Researcher: The target is a four-helix bundle protein from a Kofleriaceae bacterium: MFHAQTIAHEFVAAVRPVIAAVKPQDGNLADQLKRASTSASLNLAEGNRRAGRDRVARFRIASGECGEAVDALRLAVGFGYVADGAIADALGLGDRLGAMLWRLTHPRP

The starting binder is a nanobody, numbered sequentially along its chain: EVQLVESGGGLVQAGESLRLSCAASGSTSRIFIMGWYRQPPGKQREGVAAISKTGFIEYAESVKGRFAISKANAKNTVYLQMNSLRPEDTAVYYCKVDLPWRDYWGQGTQVTVSS

Predicted structure:
């Protein structure tokens, strides 16, 4: 999928300030957000180097991690650690990345 | 709202070079990726090159080593330097900018490479 890696990098960049804001209030949620967003990008990169079932398996891991990162962003707002506006760019980028990972895990015949 | 103005297309012979440019105006502060797509005759639109706000760059395999994307941040302008052009590079080239929740596309510029 063209520019999926570029979106993944910009997603992580958009998540960083949310991590910084959450960390003094909830270190566990901040760590989960960091791990999930990082893992989404790294598994996407690894999937791009693989073929066959290994390729799809890596993209599936990336997809799950992307969803976990998006859920963690929403929890940060739900717990009141940050305002809705603070996660808006990260959510938009996460939504795009998730859609691209869905396509990569459902290849056409 | 974002407006895109593309320029630089044309007719060239195989082996020659062209430089495309795309200037973005309007509400540009939240553009996170600028890039180029192309639609060859009778084929689906395909990605060519992208450059992100933080400087990450991606190319389609078919253009690596021949095309170079760059940007002028102060002008919200992205460039595509196309070297060693081949007849199969013939297409309408589109500028695209990505914001978190929406995209904008240019009108397209024709590049024709004769053998």
């Amino acid at each position: 999928m063209f520019h999926a890696q570029t979106i993944a990098h910009e997603f992580v960049a958009a998540v960083r300030p949310v991590i910084a804001a959450v960390k003094p209030q909830d270190g566990n949620l901040a760590d989960q957000l960091k791990r999930a967003s990082t893992s989404a990008s790294l598994n996407l990169a690894e999937g791009n180097r693989r073929a066959g079932r290994d390729r799809v398996a890596r993209f599936r891991i990336a997809s799950g991690e992307c969803g976990e990162a998006v859920d963690a962003l929403r929890l940060a707002v739900g717990f009141g650690y940050v305002a809705d506006g603070a996660i808006a760019d990260a959510l938009g980028l996460g939504d795009r990345l998730g859609a691209m990972l869905w396509r990569l895990t459902h290849p056409r015949p | 709202e974002v407006q895109l103005v593309e320029s630089g297309g044309g007719l060239v012979q195989a082996g020659e070079s062209l430089r495309l440019s795309c200037a973005a105006s309007g509400s540009t502060s939240r553009i996170f990726i600028m890039g180029w797509y192309r639609q060859p005759p009778g084929k689906q639109r395909e990605g060519v090159a992208a450059i992100s706000k933080t400087g990450f760059i991606e190319y389609a395999e078919s253009v690596k080593g021949r095309f170079a994307i760059s940007k002028a941040n102060a002008k919200n302008t992205v460039y595509l330097q196309m070297n060693s052009l081949r007849p199969e590079d013939t297409a309408v080239y589109y500028c695209k900018v990505d914001l978190p929740w929406r995209d904008y596309w240019g009108q397209g510029t024709q590049v024709t490479v004769s053998s």

How does it sit?

Modeller: Every structure and binding outcome here comes from computation, not experiment. The nanobody covers two stretches of the target. CDR2 and nearby framework meet the N-terminal one, Phe2 to Glu10, while CDR3 lies along a helix from Ala88 to Arg96. CDR1 reaches both. Each round mutates the parent sequence, meaning the best nanobody so far.

Researcher: Lys53 grazes the target's Glu10, and Phe56 rests on its Gln5, Thr6 and His9. Would Lys53Met with Phe56Val disrupt binding?

Modeller: Yes, predicted binding weakens, so the parent stays. Met53 still grazes Glu10, but the shorter Val56 misses Gln5. That lost packing may matter, though either mutation could be responsible.

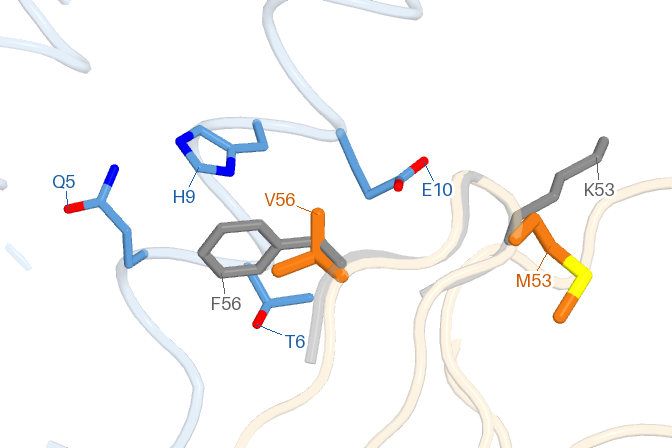
Lys53Met and Phe56Val, with old side chains gray, new ones orange, and target Gln5, Thr6, His9 and Glu10 blue. Only one of the repeated predictions is pictured each time, with dashes for its possible hydrogen bonds; only those that persist from model to model count as bonds in the text.

Researcher: If we swap in Phe56His alone, against those same three residues, does the binder hold on differently?

Modeller: Not really; the predicted hold is similar, and Phe56 stays. Histidine keeps all three contacts and hydrogen-bonds to the target's Thr6, so its ring seems an adequate substitute.

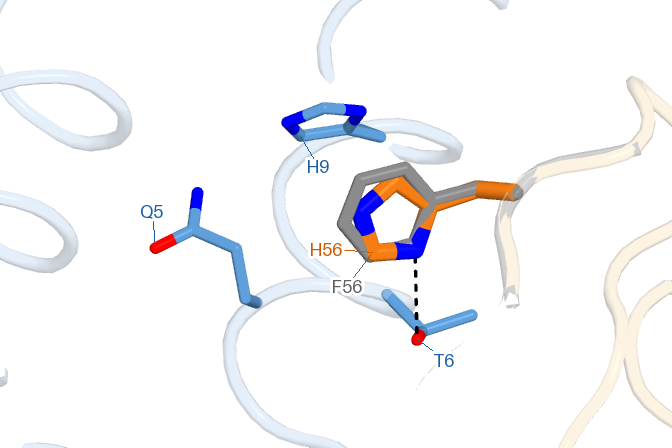
Phe56His beside target Gln5, Thr6 and His9.

Researcher: Say we put Phe56Tyr on that patch. Gain, loss or no real change?

Modeller: No real change is predicted, and it isn't kept. Tyrosine covers the same target residues, and its hydroxyl apparently finds no partner.

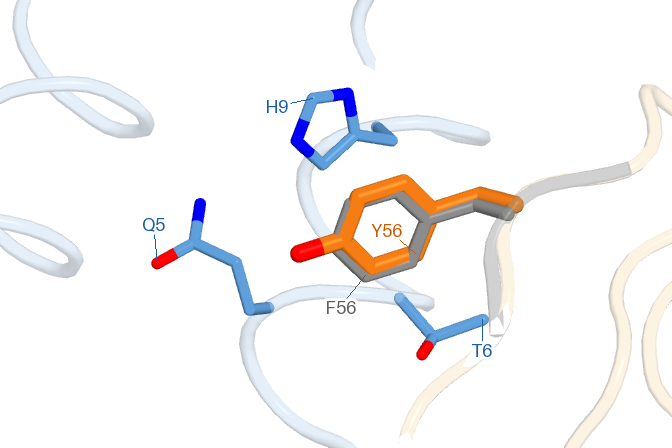
Phe56Tyr with target Gln5, Thr6 and His9.

Researcher: Phe32 lies against the target's Glu10, Leu93 and Arg96, and Leu99 bonds to Arg96 through its backbone. How do Phe32Arg and Leu99Met alter the interaction?

Modeller: The modelled interaction is enhanced, and both enter the parent sequence. Arg32 forms salt bridges with the target's Glu10 and Asp89, while Met99 keeps the backbone bond. Binder Pro100 also reaches target Leu93. A positive charge between two acids plausibly fits, but neither mutation can take the credit alone.

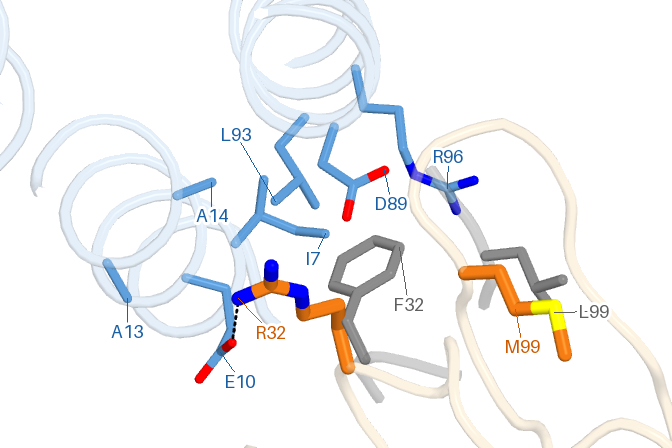
Phe32Arg and Leu99Met near target Glu10, Asp89, Leu93 and Arg96.

Researcher: Pro100 nestles against the target's Asp89, Gly92 and Leu93. Does Pro100Leu help, hurt or do neither?

Modeller: It hurts badly in the prediction, and Pro100 stays. No reliable bound arrangement emerges. Proline's compact, rigid ring may shape CDR3 to fit close against the helix at Gly92.

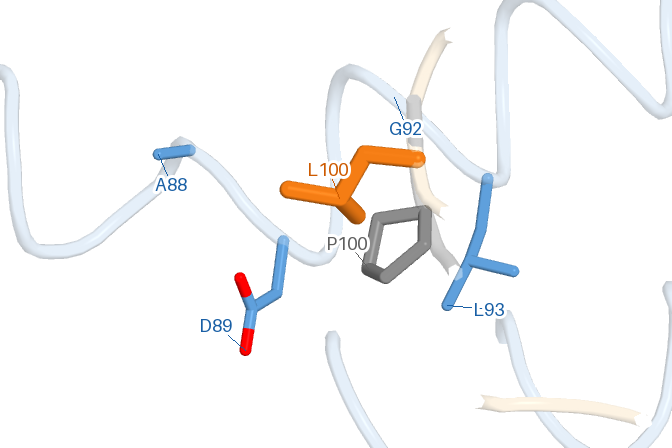
Pro100Leu with target Ala88, Asp89, Gly92 and Leu93.

Researcher: Arg32 bridges the target's Glu10 and Asp89 and touches Leu93. Does Arg32Val undermine what the parent does well?

Modeller: No, predicted binding keeps pace, though Arg32 is retained. Valine only brushes Glu10 and Leu93, and both salt bridges vanish. They therefore seem less essential than they look.

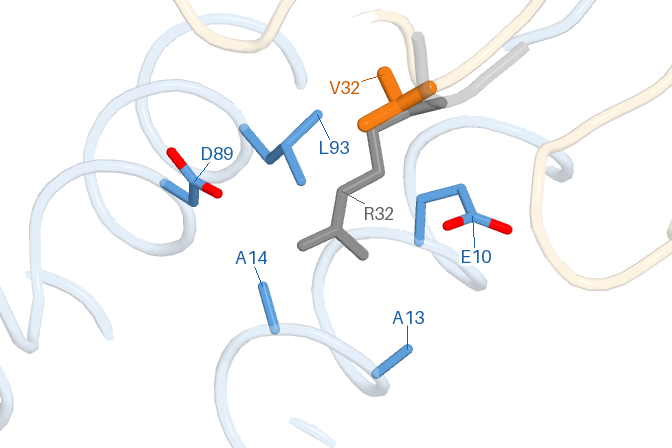
Arg32Val near target Glu10, Asp89 and Leu93.

Researcher: Back to Phe56, on the target's Gln5, Thr6 and His9. Would Phe56Asn disrupt binding?

Modeller: Yes, computed binding drops, and it is discarded. Asparagine hydrogen-bonds to Thr6 and His9 but, like valine, misses Gln5. Covering the whole patch seems to matter more than adding polar bonds.

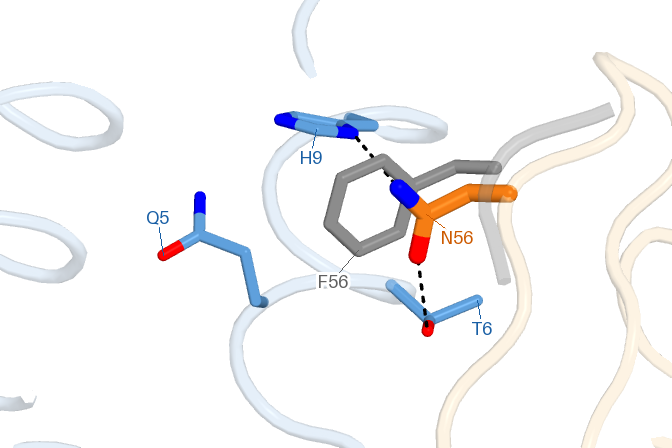
Phe56Asn beside target Gln5, Thr6 and His9.

Researcher: With Phe56Leu replacing the ring on that patch, is the hold any different?

Modeller: It is expected to be much the same, so the parent stands. Leucine reaches all three target residues, suggesting that coverage counts and aromaticity is optional.

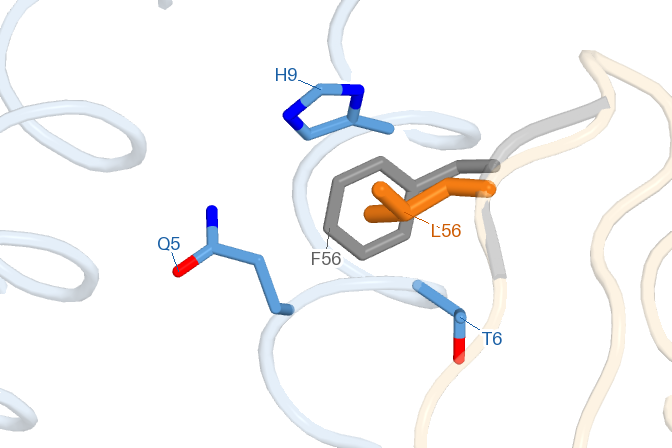
Phe56Leu with target Gln5, Thr6 and His9.

Researcher: Say Arg32Gln replaces the arginine bridging the target's Glu10 and Asp89. Gain, loss or no change?

Modeller: A large predicted loss, so Arg32 stays. Glutamine touches only the target's Leu93, and binder Pro100 loses its own contact there. Valine gave up the same salt bridges harmlessly, so the contacts don't fully explain this.

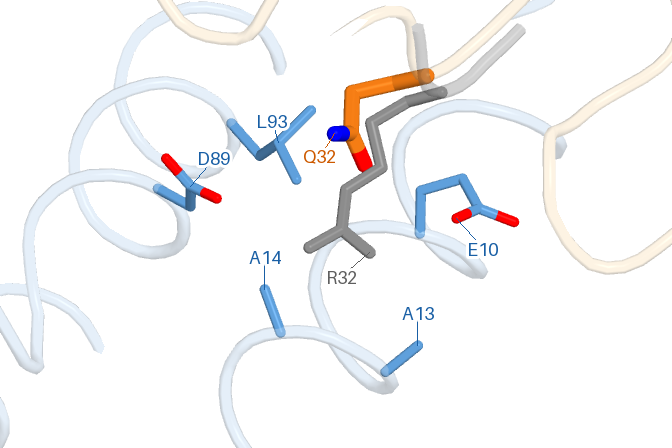
Arg32Gln near target Glu10, Asp89 and Leu93.

Researcher: Ile33 sits among the target's His3, Thr6, Ile7 and Glu10. What does Ile33Tyr do to the interaction?

Modeller: The predicted interaction is greatly diminished, with no trustworthy docking, and Ile33 remains. Isoleucine probably fills a snug space that cannot take a large ring.

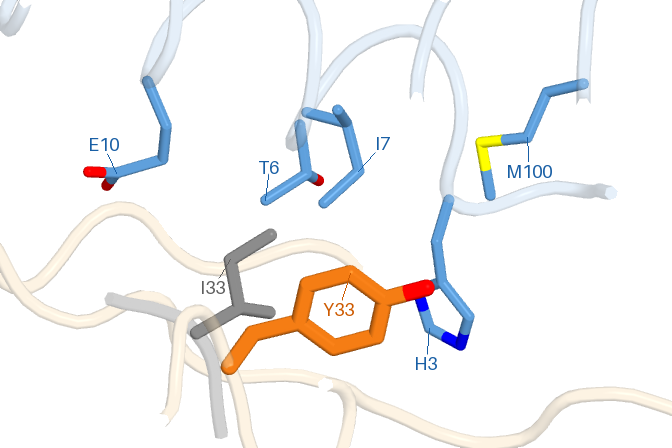
Ile33Tyr with target His3, Thr6, Ile7, Glu10 and Met100.

Researcher: Asp98 hydrogen-bonds to the target's His3 and forms a salt bridge with its Arg96. How would you rate Asp98Glu?

Modeller: It is predicted to help, and joins the parent sequence. Glutamate keeps both interactions and also packs against His3, although binder Tyr37 loses its hydrogen bond there. The extra methylene likely gives a better reach with the same charge.

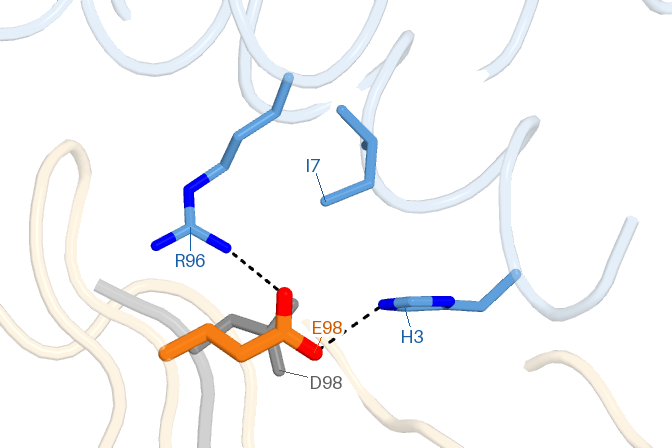
Asp98Glu beside target His3, Ile7 and Arg96.

Researcher: Pro100 contacts the target's Asp89, Gly92 and Leu93, with a backbone bond to Arg96. Does Pro100Tyr undermine the parent?

Modeller: Yes, severely in the model, so it is dropped. Tyrosine touches Ala88, Asp89 and Gly92 but loses Leu93 and the Arg96 bond. Neighbouring binder Trp101 also loses its hydrogen bond to the target's Ala88. As with leucine, a bigger, less constrained residue may unseat the loop.

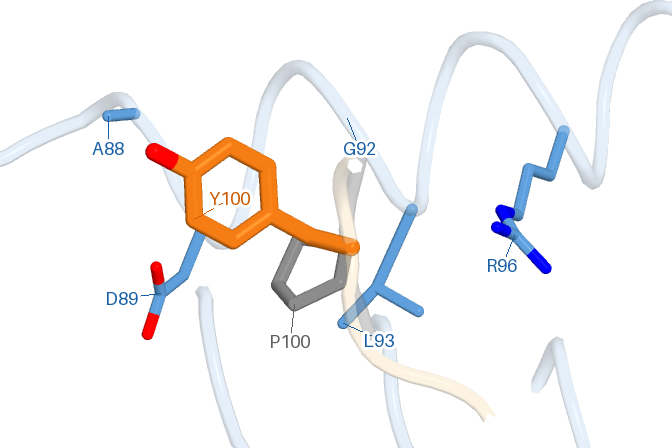
Pro100Tyr with target Ala88, Asp89, Gly92, Leu93 and Arg96.

Researcher: Thr54 hydrogen-bonds to the target's Glu10. Glu58 touches its His3 and bonds to Gln5 and Thr6. Would Thr54Ile with Glu58Arg disrupt binding?

Modeller: Yes, predicted binding falls sharply, and neither is kept. The model finds no dependable placement. Isoleucine lacks threonine's hydroxyl, and arginine cannot accept backbone hydrogen bonds as glutamate does, so either could be the cause.

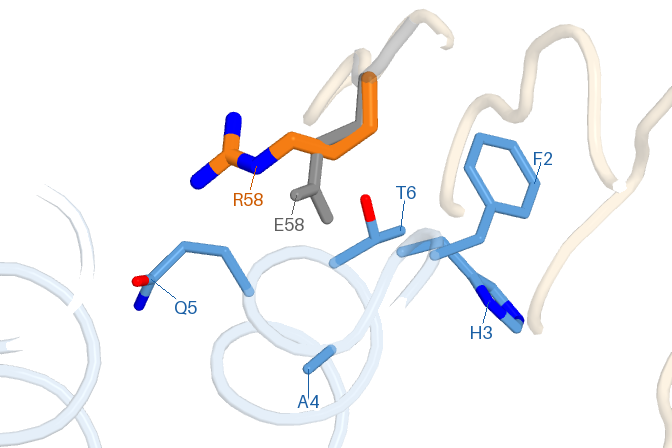
Glu58Arg, laid onto the earlier design's pose, near target His3, Gln5 and Thr6.

Researcher: Suppose Phe56Trp and Glu58Pro replace the ring on the target's Gln5, Thr6 and His9 and the glutamate bonded beside it. Does the hold change?

Modeller: Yes, the computed hold is far weaker, and the parent stands. Trp56 covers the patch and bonds to Thr6, but Pro58 touches only the target's Phe2. Binder Ile33 and Ala50 lose contact with target His3. I suspect the missing glutamate bonds, though tryptophan's bulk could contribute.

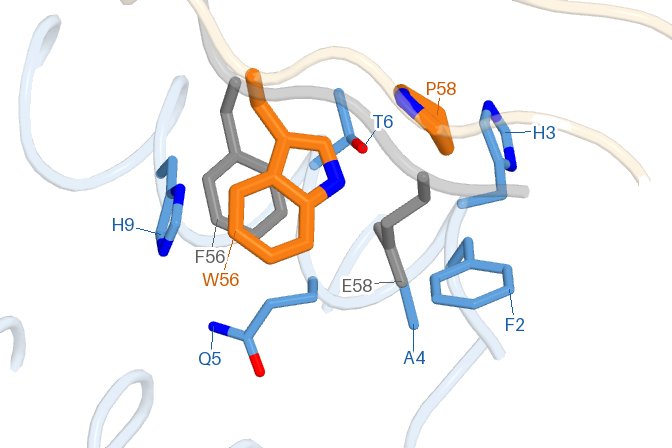
Phe56Trp and Glu58Pro near target Phe2, His3, Gln5, Thr6 and His9.

Researcher: Phe56 still rests on the target's Gln5, Thr6 and His9. Say we make Phe56His in the current parent. Gain, loss or no change?

Modeller: A predicted gain, and His56 is carried forward. It again covers the patch and bonds to Thr6. Elsewhere, binder Trp101 gains contact with the target's Asp95, and binder Arg102 a backbone bond to target Arg96. The same mutation was neutral before Arg32, Glu98 and Met99 arrived, so its value seems to depend on context.

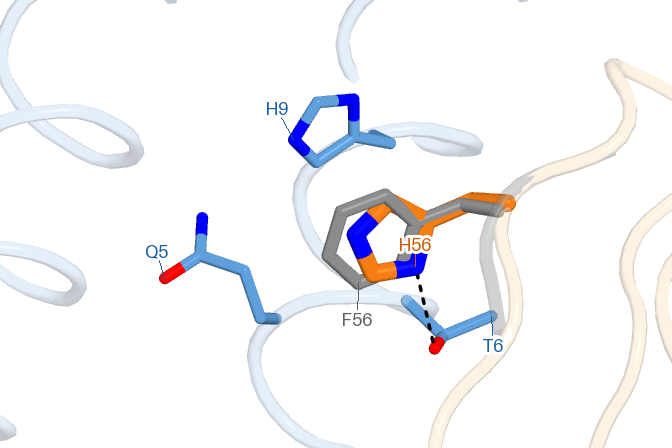
Phe56His beside target Gln5, Thr6 and His9.

Researcher: Lys53's backbone bonds to the target's Glu10, and His56 has that Thr6 bond. How do Lys53Arg and His56Phe alter the interaction?

Modeller: The modelled interaction is much diminished, so both are rejected. Arg53 gains a salt bridge to Glu10, but the backbone bond goes, as does binder Ser52's bond to Glu10. Phe56 keeps the packing without the Thr6 bond. Disturbing the network around Glu10 may add to the cost of losing histidine.

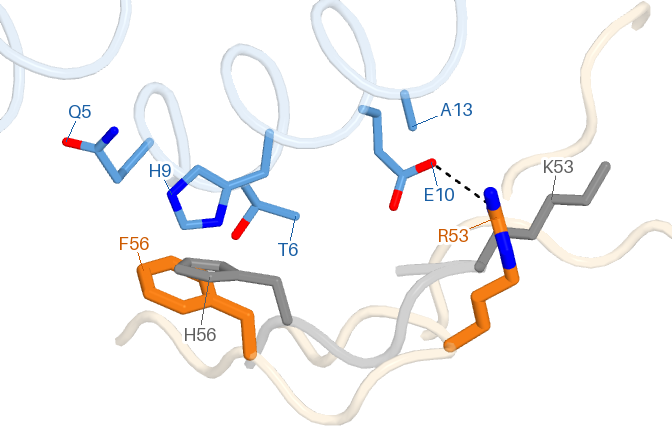
Lys53Arg and His56Phe with target Gln5, Thr6, His9 and Glu10.

Researcher: Arg32 bridges the target's Glu10 and Asp89, and Ser52 hydrogen-bonds to Glu10. Do Arg32Tyr and Ser52Arg help or hurt?

Modeller: They are predicted to hurt greatly, leaving the parent unchanged. No convincing complex forms. Arginine may be too large for serine's place beside Glu10, but its effect can't be separated from tyrosine's.

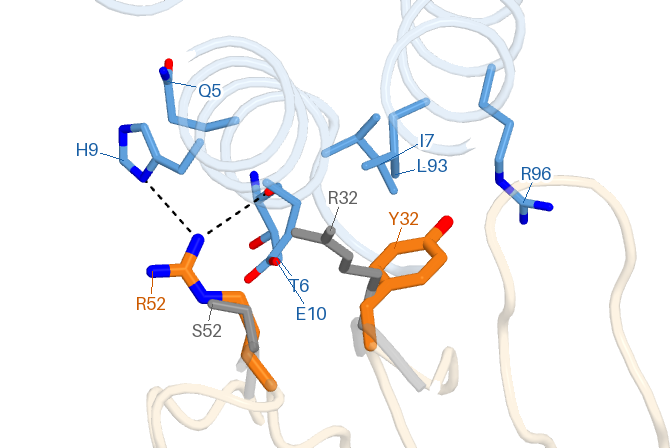
Arg32Tyr and Ser52Arg near target Thr6, Glu10, Leu93 and Arg96.

Researcher: Which design comes out best?

Modeller: The one carrying Phe32Arg, Phe56His, Asp98Glu and Leu99Met. Its interface is confidently modelled, and its predicted binding is far better than at the start: EVQLVESGGGLVQAGESLRLSCAASGSTSRIRIMGWYRQPPGKQREGVAAISKTGHIEYAESVKGRFAISKANAKNTVYLQMNSLRPEDTAVYYCKVEMPWRDYWGQGTQVTVSS

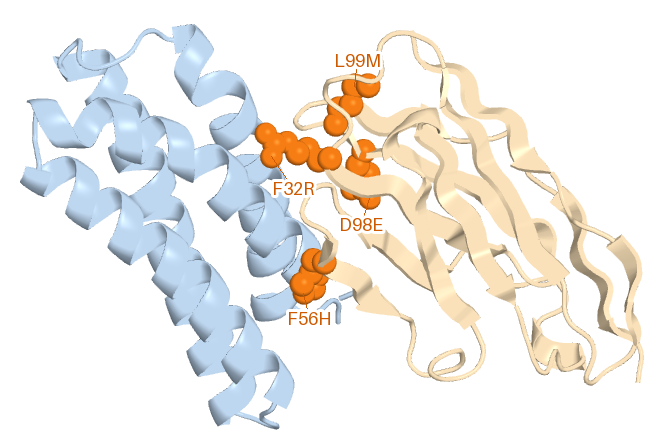
The final complex, with the target pale blue, the binder pale orange and the mutated side chains as orange spheres.

Researcher: What does this target want from a binder?

Modeller: Along its N-terminal stretch, the predictions favor binder Ile33 against Thr6 and Ile7, small hydroxyl residues at 52 and 54 bonding to Glu10, and Glu58 meeting the backbone of Gln5 and Thr6. The evidence for 52, 54 and 58 comes only from paired mutations. Binder position 56 should span the target's Gln5, Thr6 and His9, with histidine preferred in the final setting.

Toward the other helix, they favor binder Glu98 linking the target's His3 and Arg96, and Pro100 lying against Gly92, with Trp101 alongside. Arginine at 32 pairs with the target's Glu10 and Asp89, though valine does about as well.

They argue against bulky replacements at 33 and 100, glutamine at 32, and residues at 56 too short to reach the target's Gln5. A new salt bridge or hydrogen bond seems a poor trade if it costs the existing fit.